The starting design is an 80-residue minibinder modelled against the HeH/LEM domain-containing protein of an unclassified Solibacillus species; the target sequence used may be a single domain of that protein. The structures described here, like the effects on binding, come from computation and not from experiment, and whether any of these designs binds in reality is unknown.

Target sequence: MPKFKVTKPFMDVHSKEEYTENQEIEMSVERSIEAATNLAKFGGGFFVAVEDETPPKTPNDLTVAELKEELEKLNIDYPSDAKKAELLALFEGAGEQ

Starting design: QFYANNYAAFLAALAGAGGEPAPLTPEVERMLREIRRVVIELYGDEQIARFAVRQARRSSRRNIERMLEILREELRRARQ

Predicted starting complex, target first:
């Protein structure tokens, strides 16, 4: 999911949601293009894309260490020497429940 | 409903290269009142108008003038 950092204040006039400097917001690519197009008349530069510093969105994109952290958050036991595939199986089982 | 597809779905004050907020002279006050009035005409909503004026008050005189020009053009298009 794309994330953006707000660099100048603006508002969505339909929802009346206000966005402030340094706020991080999530917008679809389509919505971000609409916002940039609309805001261009006001000088542009109201938000910038944020490099993806968040953990991957799918379990398969996580490292072994990240999977262990997620399992610990869910209070799911795992072997300390578990392989990535084993950790993925545990994680997928938790999502099923 | 008030929001037309061709109006901006997003509203902001003009952001430009640095510049000090305009002193609150009678001329600046008049422009801020005009911004409020035009925004209410366009969007029918006091919350949107308060946002617009709040952001414009933080802007330079030139940017307040440009914001008002933009909003007046939007209103003119809406009245077609």
């Amino acid at each position: 999911m794309p994330k953006f950092k707000v660099t100048k204040p603006f508002m969505d006039v339909h929802s009346k949601e206000e966005y402030t400097e340094n706020q991080e917001i999530e917008m679809s690519v389509e919505r971000s293009i609409e916002a940039a197009t609309n805001l261009a008349k006001f000088g542009g530069g109201f938000f910038v894309a944020v490099e993806d510093e968040t953990p991957p969105k799918t379990p398969n994109d996580l490292t072994v260490a990240e999977l262990k952290e997620e399992l610990e958050k869910l209070n799911i036991d795992y072997p300390s020497d578990a392989k990535k595939a084993e950790l993925l199986a545990l994680f997928e089982g938790a999502g099923e429940q | 409903q008030f929001y037309a597809n061709n109006y901006a779905a997003f509203l902001a004050a003009l952001a430009g290269a640095g510049g000090e907020p305009a002193p609150l002279t009678p001329e600046v006050e008049r422009m801020l009142r005009e911004i409020r009035r035009v925004v209410i005409e366009l969007y029918g909503d006091e919350q949107i108008a308060r946002f617009a004026v709040r952001q414009a008050r933080r802007s330079s005189r030139r940017n307040i003038e440009r914001m008002l020009e933009i909003l007046r053009e939007e209103l003119r298009r809406a009245r077609q």

The binder sits on the target mainly through an N-terminal loop and its second helix. In the loop, binder F10 is the most deeply engaged side chain, lying against target F10, D12, R31, E34, A35, N38 and L39. Its neighbors A9 and L11 pair backbone to backbone with target V13 and M11, while A12 and L14 rest near target F42. Further along, binder D45 forms a salt bridge with target K16, and R54 forms one with target E18. Between them, Q47, I48 and F51 cover the target strands around M11 and K16. From the third helix, I70 and E74 reach target K41. Each variant below is compared with the parent, meaning the best design up to that point.

The first variant carries A4->L, in the N-terminal loop, where A4 has no steady contact with the target. The binder's predicted grip is kept about as it was, and the parent is retained. L4 comes only marginally near target H14. A larger hydrophobic side chain probably adds little where there is so little target surface to cover.

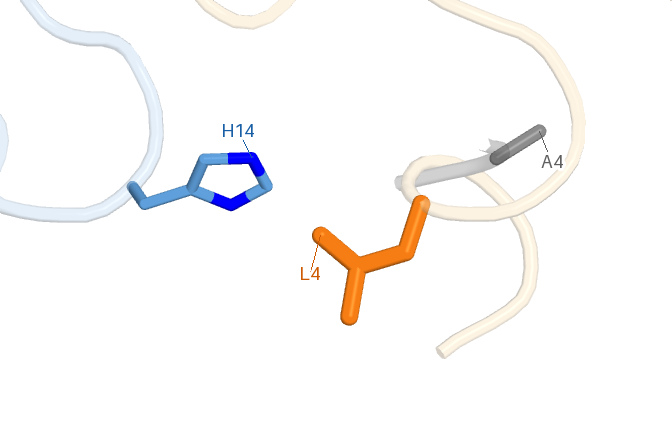
Close-up of A4->L near target H14, with the old side chain in gray, the new one in orange and the target in blue. In every panel, a dashed line is a polar contact in that particular model; the text follows the consensus of the predictions, so the two can differ.

In the next variant, A12->K replaces a small loop residue that lies against target F10, F42 and F46. Once the lysine is in the sequence, affinity is predicted to be far lower, and the parent is retained. The model does not settle on a trustworthy placement for this complex, so no new contacts can be read from it. A likely reason is that a long, charged side chain is poorly suited to a site lined by aromatic residues.

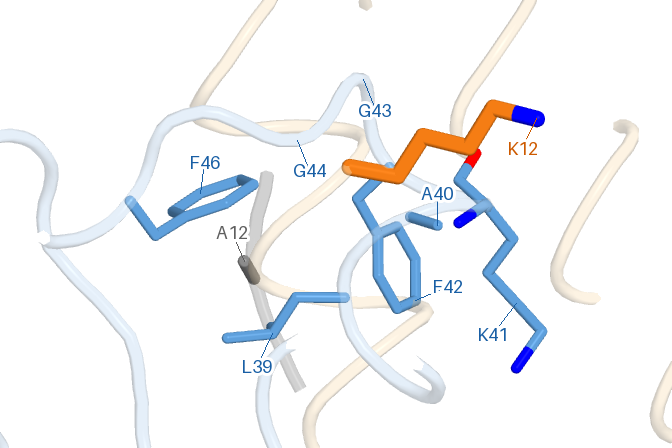
Close-up of A12->K, laid onto the earlier design's pose, with target L39, A40, K41, F42, G43, G44 and F46.

Q47->M falls in the second helix. The Q47 side chain hydrogen-bonds to the backbone of target K16 and also lies against that residue. The consequence of the replacement for complex formation is a predicted loss, plain but not among the largest, and the parent is retained. M47 still touches K16 but makes no hydrogen bond. Methionine is similar in size to glutamine but lacks its polar amide, which probably accounts for the loss.

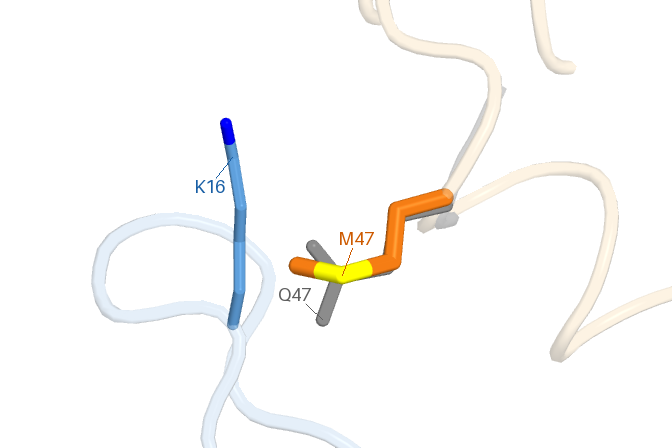
Close-up of Q47->M beside target K16.

The binder is then altered by D45->I, in the loop just before the second helix, where D45 holds target K16 through a salt bridge and close contact. Its grip on the target is predicted to be much looser, and the parent is retained. No reliable pose emerges, so the fate of the individual contacts is unknown. Isoleucine carries no charge to pair with the lysine, which is the probable source of the trouble.

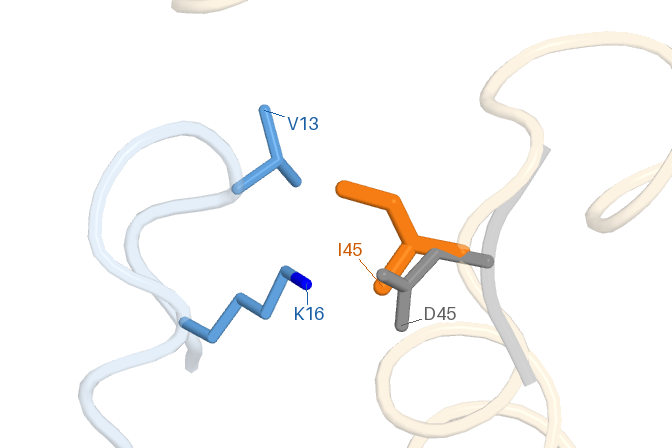
Close-up of D45->I, laid onto the earlier design's pose, with target V13 and K16.

Y3->L lies near the start of the binder, where Y3 makes no steady contact with the target. With leucine in the sequence, affinity is predicted to be about the same, and the parent is retained. L3 has no steady contact either, so the side chain at this position probably has little direct influence on binding.

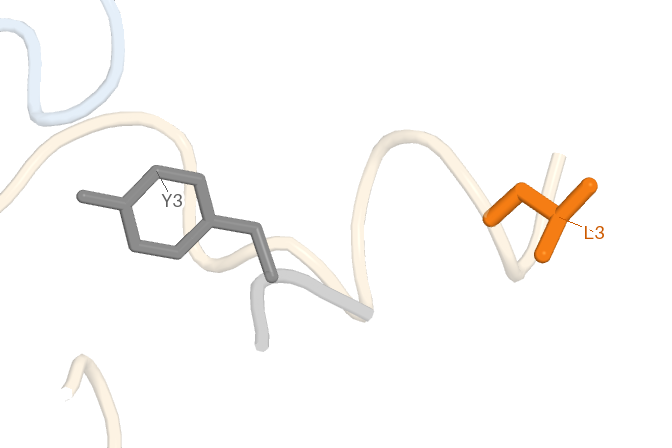
Close-up of Y3->L, with the old binder laid onto the new pose; no target residue is near enough to be drawn.

Q47->Y returns to the helix position whose glutamine hydrogen-bonds to the backbone of target K16. For complex formation the predicted consequence is a large loss, and the parent is retained. The modelled pose is not dependable enough to list contacts. Tyrosine keeps a polar group but is bulkier and aromatic, so the space beside K16 is probably too limited for it.

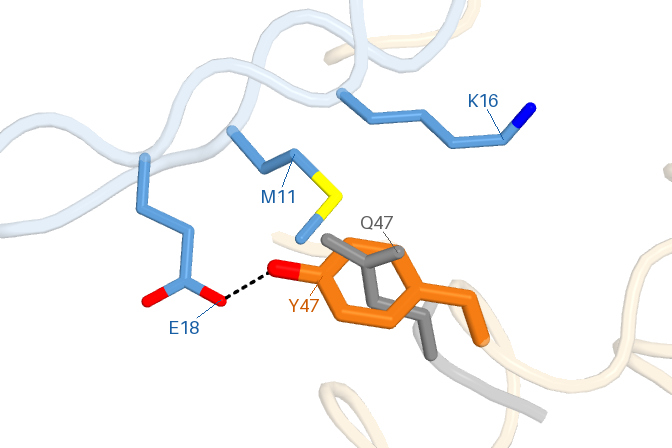
Close-up of Q47->Y with target M11, K16 and E18.

Q47->W places another aromatic side chain at the same position, in place of the same hydrogen bond and contact with target K16. The binder's hold is predicted to be far weaker, and the parent is retained. Again the model gives no pose that can be trusted in detail. Tryptophan is larger still, and its size is the likeliest difficulty here too.

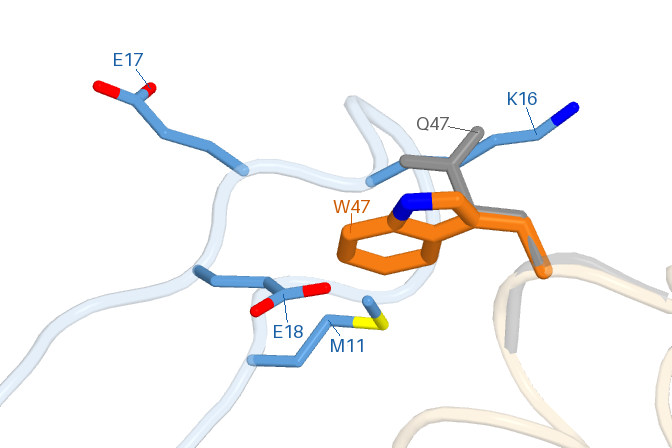
Close-up of Q47->W, laid onto the earlier design's pose, with target M11, K16, E17 and E18.

With Y3->A, the tyrosine near the N-terminus, which has no steady target contact, is cut back to a small side chain. Affinity is predicted to stay about the same, and the parent is retained. A3 touches nothing steadily, although I48, in the second helix, now also contacts target K16. As with leucine, the change probably matters little because position 3 lies away from the target.

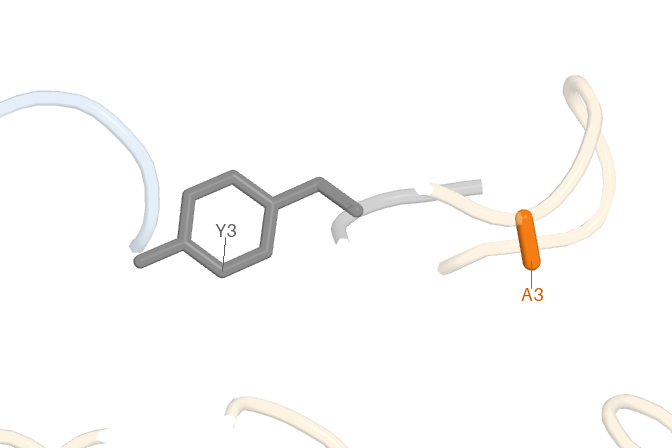
Close-up of Y3->A, with the old binder laid onto the new pose; no target residue is near enough to be drawn.

A8->D lies in the N-terminal loop, where A8 rests against target N38. The predicted consequence for complex formation is a large gain, and this variant becomes the new parent. D8 keeps the contact with N38 and adds a salt bridge with target K41. Nearby, Y7 now lies against target V13 and H14, and L11 also reaches V13. The opposite charges of aspartate and lysine offer a likely reason for the gain.

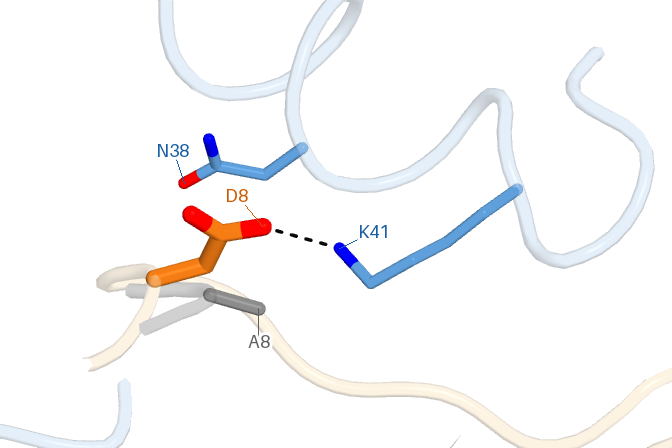
Close-up of A8->D with target N38 and K41.

A4->L is now made in the new parent, which carries D8; A4 still has no steady contact with the target. The binder's grip is predicted to be looser, and the parent is retained. L4 makes no steady contact either. The contacts do not explain why the same replacement costs something here when it made little difference in the starting design.

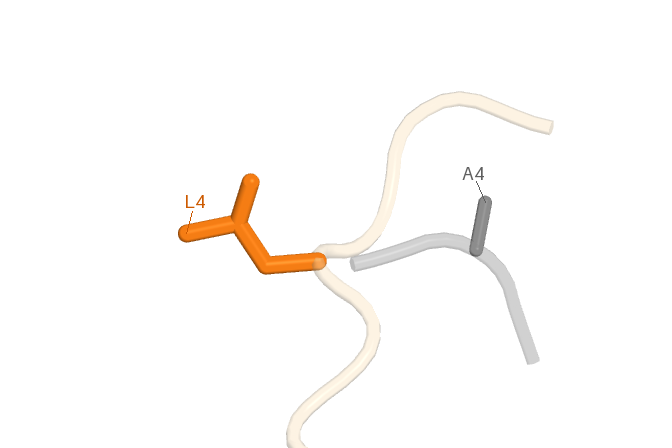
Close-up of A4->L in the D8 background, with the old binder laid onto the new pose; no target residue is near enough to be drawn.

A13->G removes a methyl group from a loop residue that only grazes target F42 and F46. Once glycine is in the sequence, affinity is predicted to be higher, and this variant becomes the new parent. G13 has the same marginal contacts, and elsewhere Q55 no longer touches target P9. Nothing in these contacts accounts for the gain, so its cause remains open.

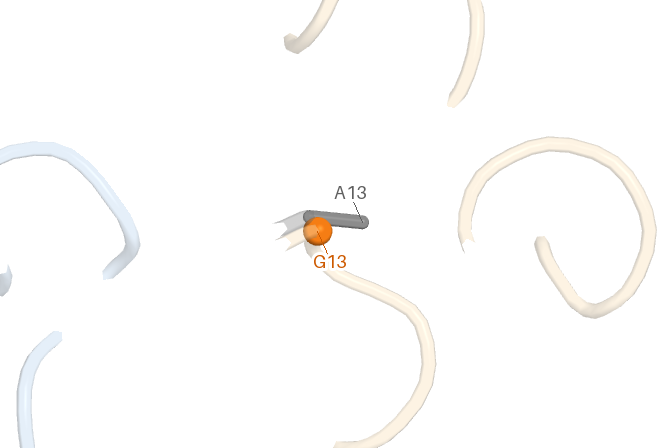
Close-up of A13->G; no target residue is near enough to be drawn.

L11->W replaces a loop leucine that pairs through its backbone with target M11 and lies against target V13 and F42. The predicted consequence for complex formation is a large loss, and the parent is retained. W11 keeps the backbone pairing and the contact with F42 but loses V13, while E74 gains a salt bridge with target K41. The larger aromatic side chain probably fits this site less well than leucine, and the new salt bridge does not make up for it.

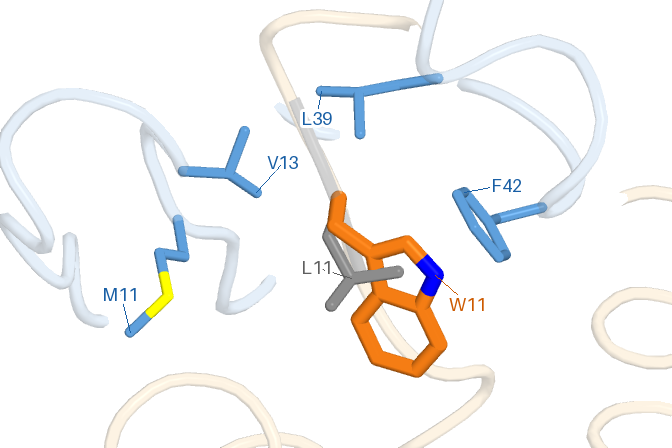
Close-up of L11->W with target M11, V13, L39 and F42.

In the variant with L14->P, the residue replaced is a loop leucine that lies against target F42. The binder's grip is predicted to be loosened, and the parent is retained. P14 has only a slight contact with F42. The neighboring A15 gains a backbone hydrogen bond to target K8, contact with that residue and backbone pairing with F42. Proline's smaller hydrophobic surface may be the reason, since the gains at A15 do not offset the change.

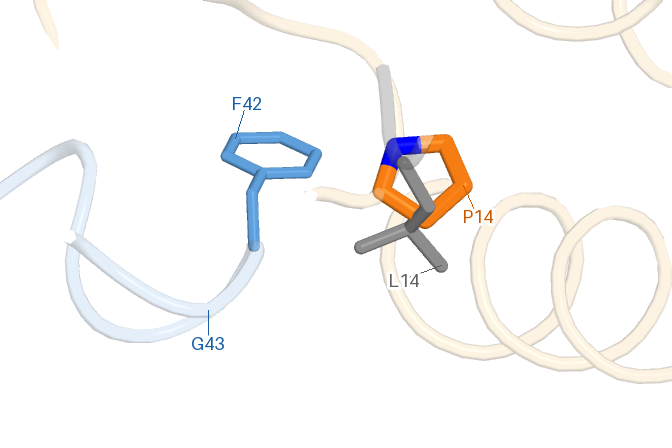
Close-up of L14->P with target F42 and G43.

D8->E keeps the negative charge at the position that contacts target N38 and forms the salt bridge with target K41. With glutamate in the sequence, affinity is predicted to be far lower, and the parent is retained. E8 only grazes V13 and N38, the salt bridge is absent, and Y7 and L11 both lose V13. Glutamate is longer than aspartate, and that extra length is probably what this site does not accommodate.

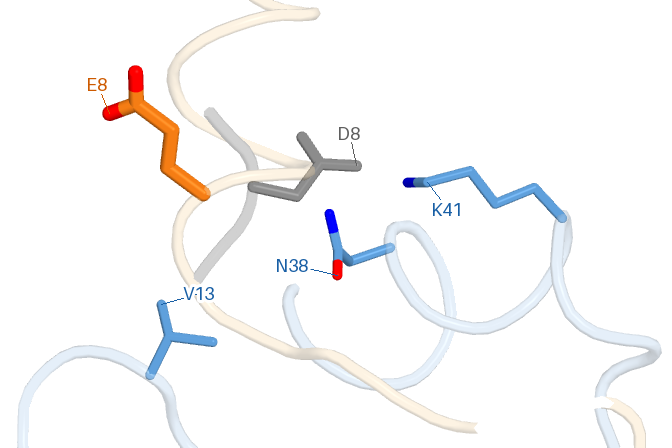
Close-up of D8->E with target V13, N38 and K41.

S59->L is in a loop away from the interface, where S59 has no steady contact with the target. For complex formation the consequence is a predicted loss, and the parent is retained. L59 makes no steady contact, yet A15 gains contacts with target K8 and F46 and backbone pairing with F42. These changes do not explain the loss.

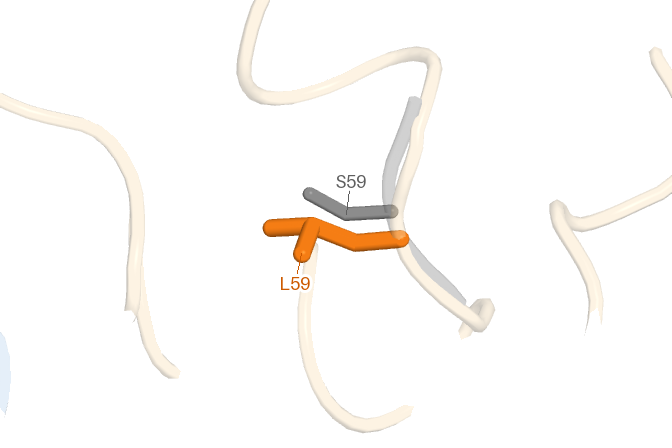
Close-up of S59->L; no target residue is near enough to be drawn.

D8->Q removes the charge from the residue that contacts target N38 and bridges to target K41. The binder's hold is predicted to be much weaker, and the parent is retained. Q8 forms a hydrogen bond to K41 but loses N38, and the contacts of Y7 with V13 and H14 and of L11 with V13 disappear. A neutral, longer side chain is probably a poor substitute for aspartate beside this lysine.

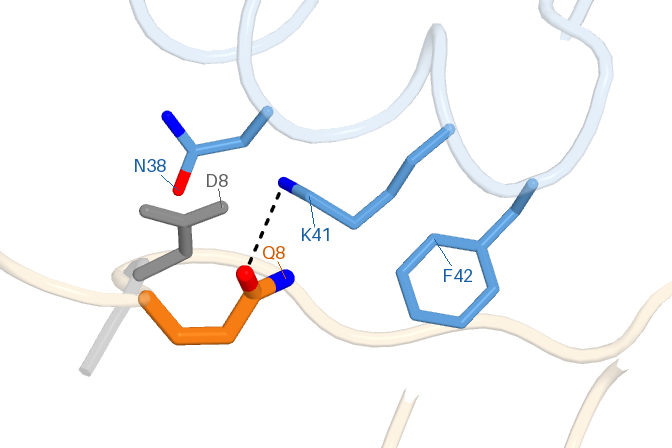
Close-up of D8->Q with target N38, K41 and F42.

A12->L enlarges the loop alanine that lies against target F10, F42 and F46. Affinity is predicted to be far lower with this replacement, and the parent is retained. L12 contacts target P9 instead. Y7 loses V13, the A9 backbone loses its hydrogen bond to N38, and binder F10 loses E34, although E74 gains a salt bridge with K41. Leucine suits hydrophobic surroundings, so its size is the more likely problem.

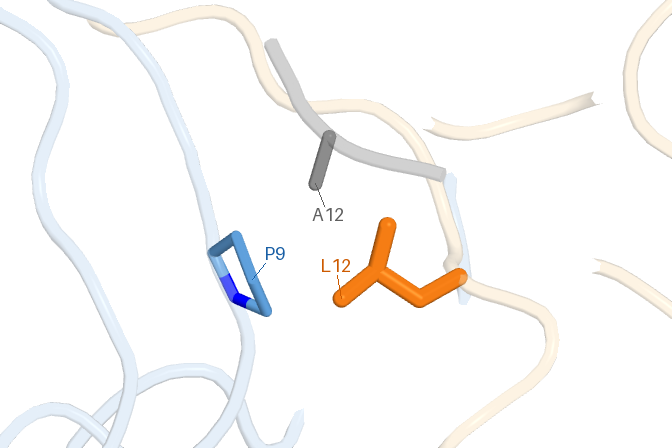
Close-up of A12->L, with the old binder laid onto the new pose, near target P9.

F51->Y adds a hydroxyl group to a second-helix residue that lies against target F10, M11 and E18. The predicted consequence for complex formation is a loss, and the parent is retained. Y51 keeps all of those contacts and hydrogen-bonds to the backbone of target F10, but Q47 loses its hydrogen bond to the backbone of K16. The added polar group may therefore cost more than it brings.

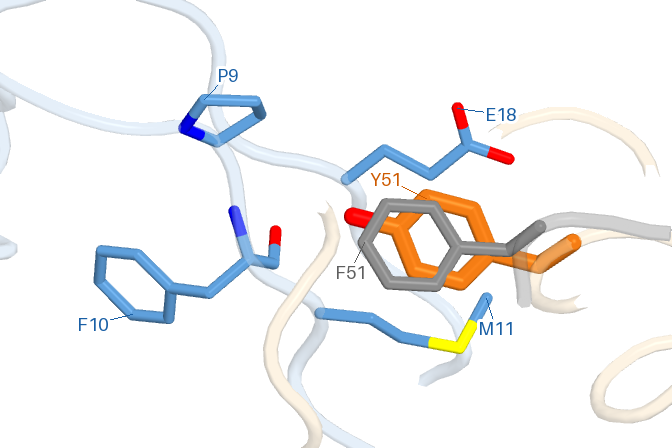
Close-up of F51->Y with target P9, F10, M11 and E18.

The best design overall is the parent that carries A8->D and A13->G, and it is predicted to bind far better than the starting design.

Final design: QFYANNYDAFLAGLAGAGGEPAPLTPEVERMLREIRRVVIELYGDEQIARFAVRQARRSSRRNIERMLEILREELRRARQ

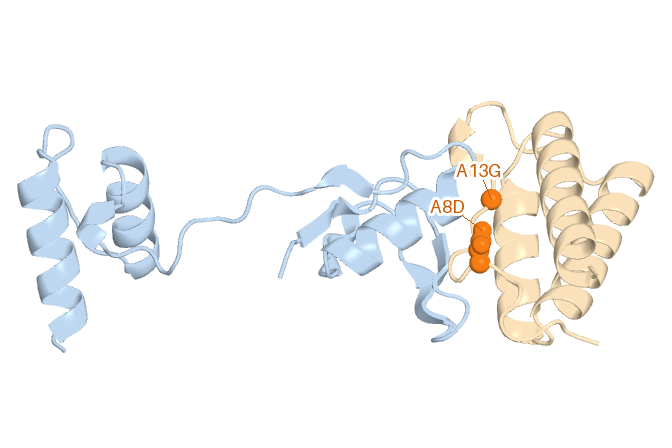
The whole final complex, with the target in pale blue, the binder in pale orange and the side chains that differ from the start as orange spheres.

Taken together, the predictions favor a binder that meets this target with a closely fitted loop and a second helix of mixed polar and hydrophobic character. At position 8 they favor aspartate, short and negatively charged, beside target N38 and K41; alanine, glutamate and glutamine all fare worse, so neither charge nor hydrogen bonding alone is enough. Position 12 calls for a small side chain near target F10, F42 and F46, since both lysine and leucine are costly. Leucine is preferred over tryptophan at position 11 and over proline at position 14. Glycine is favored over alanine at position 13, for reasons the contacts leave unclear.

Around target K16, the predictions favor a negative charge at position 45 and glutamine at position 47, where methionine is worse and the large aromatics worse still. Phenylalanine is preferred over tyrosine at position 51. Binder F10, Y43, I48, R54 and I70 also contact the target in the final model, but no replacement was made at any of them, so their individual importance is untested.

What the predictions advise against is bulk at positions 11, 12 and 47, and loss of the charge that faces K16 or K41. Residues without steady contact still deserve care: position 3 tolerates change, but leucine at position 59 is unfavorable, and leucine at position 4 becomes so once D8 is present. New contacts elsewhere are not a reliable sign of improvement, since several weaker variants gain them.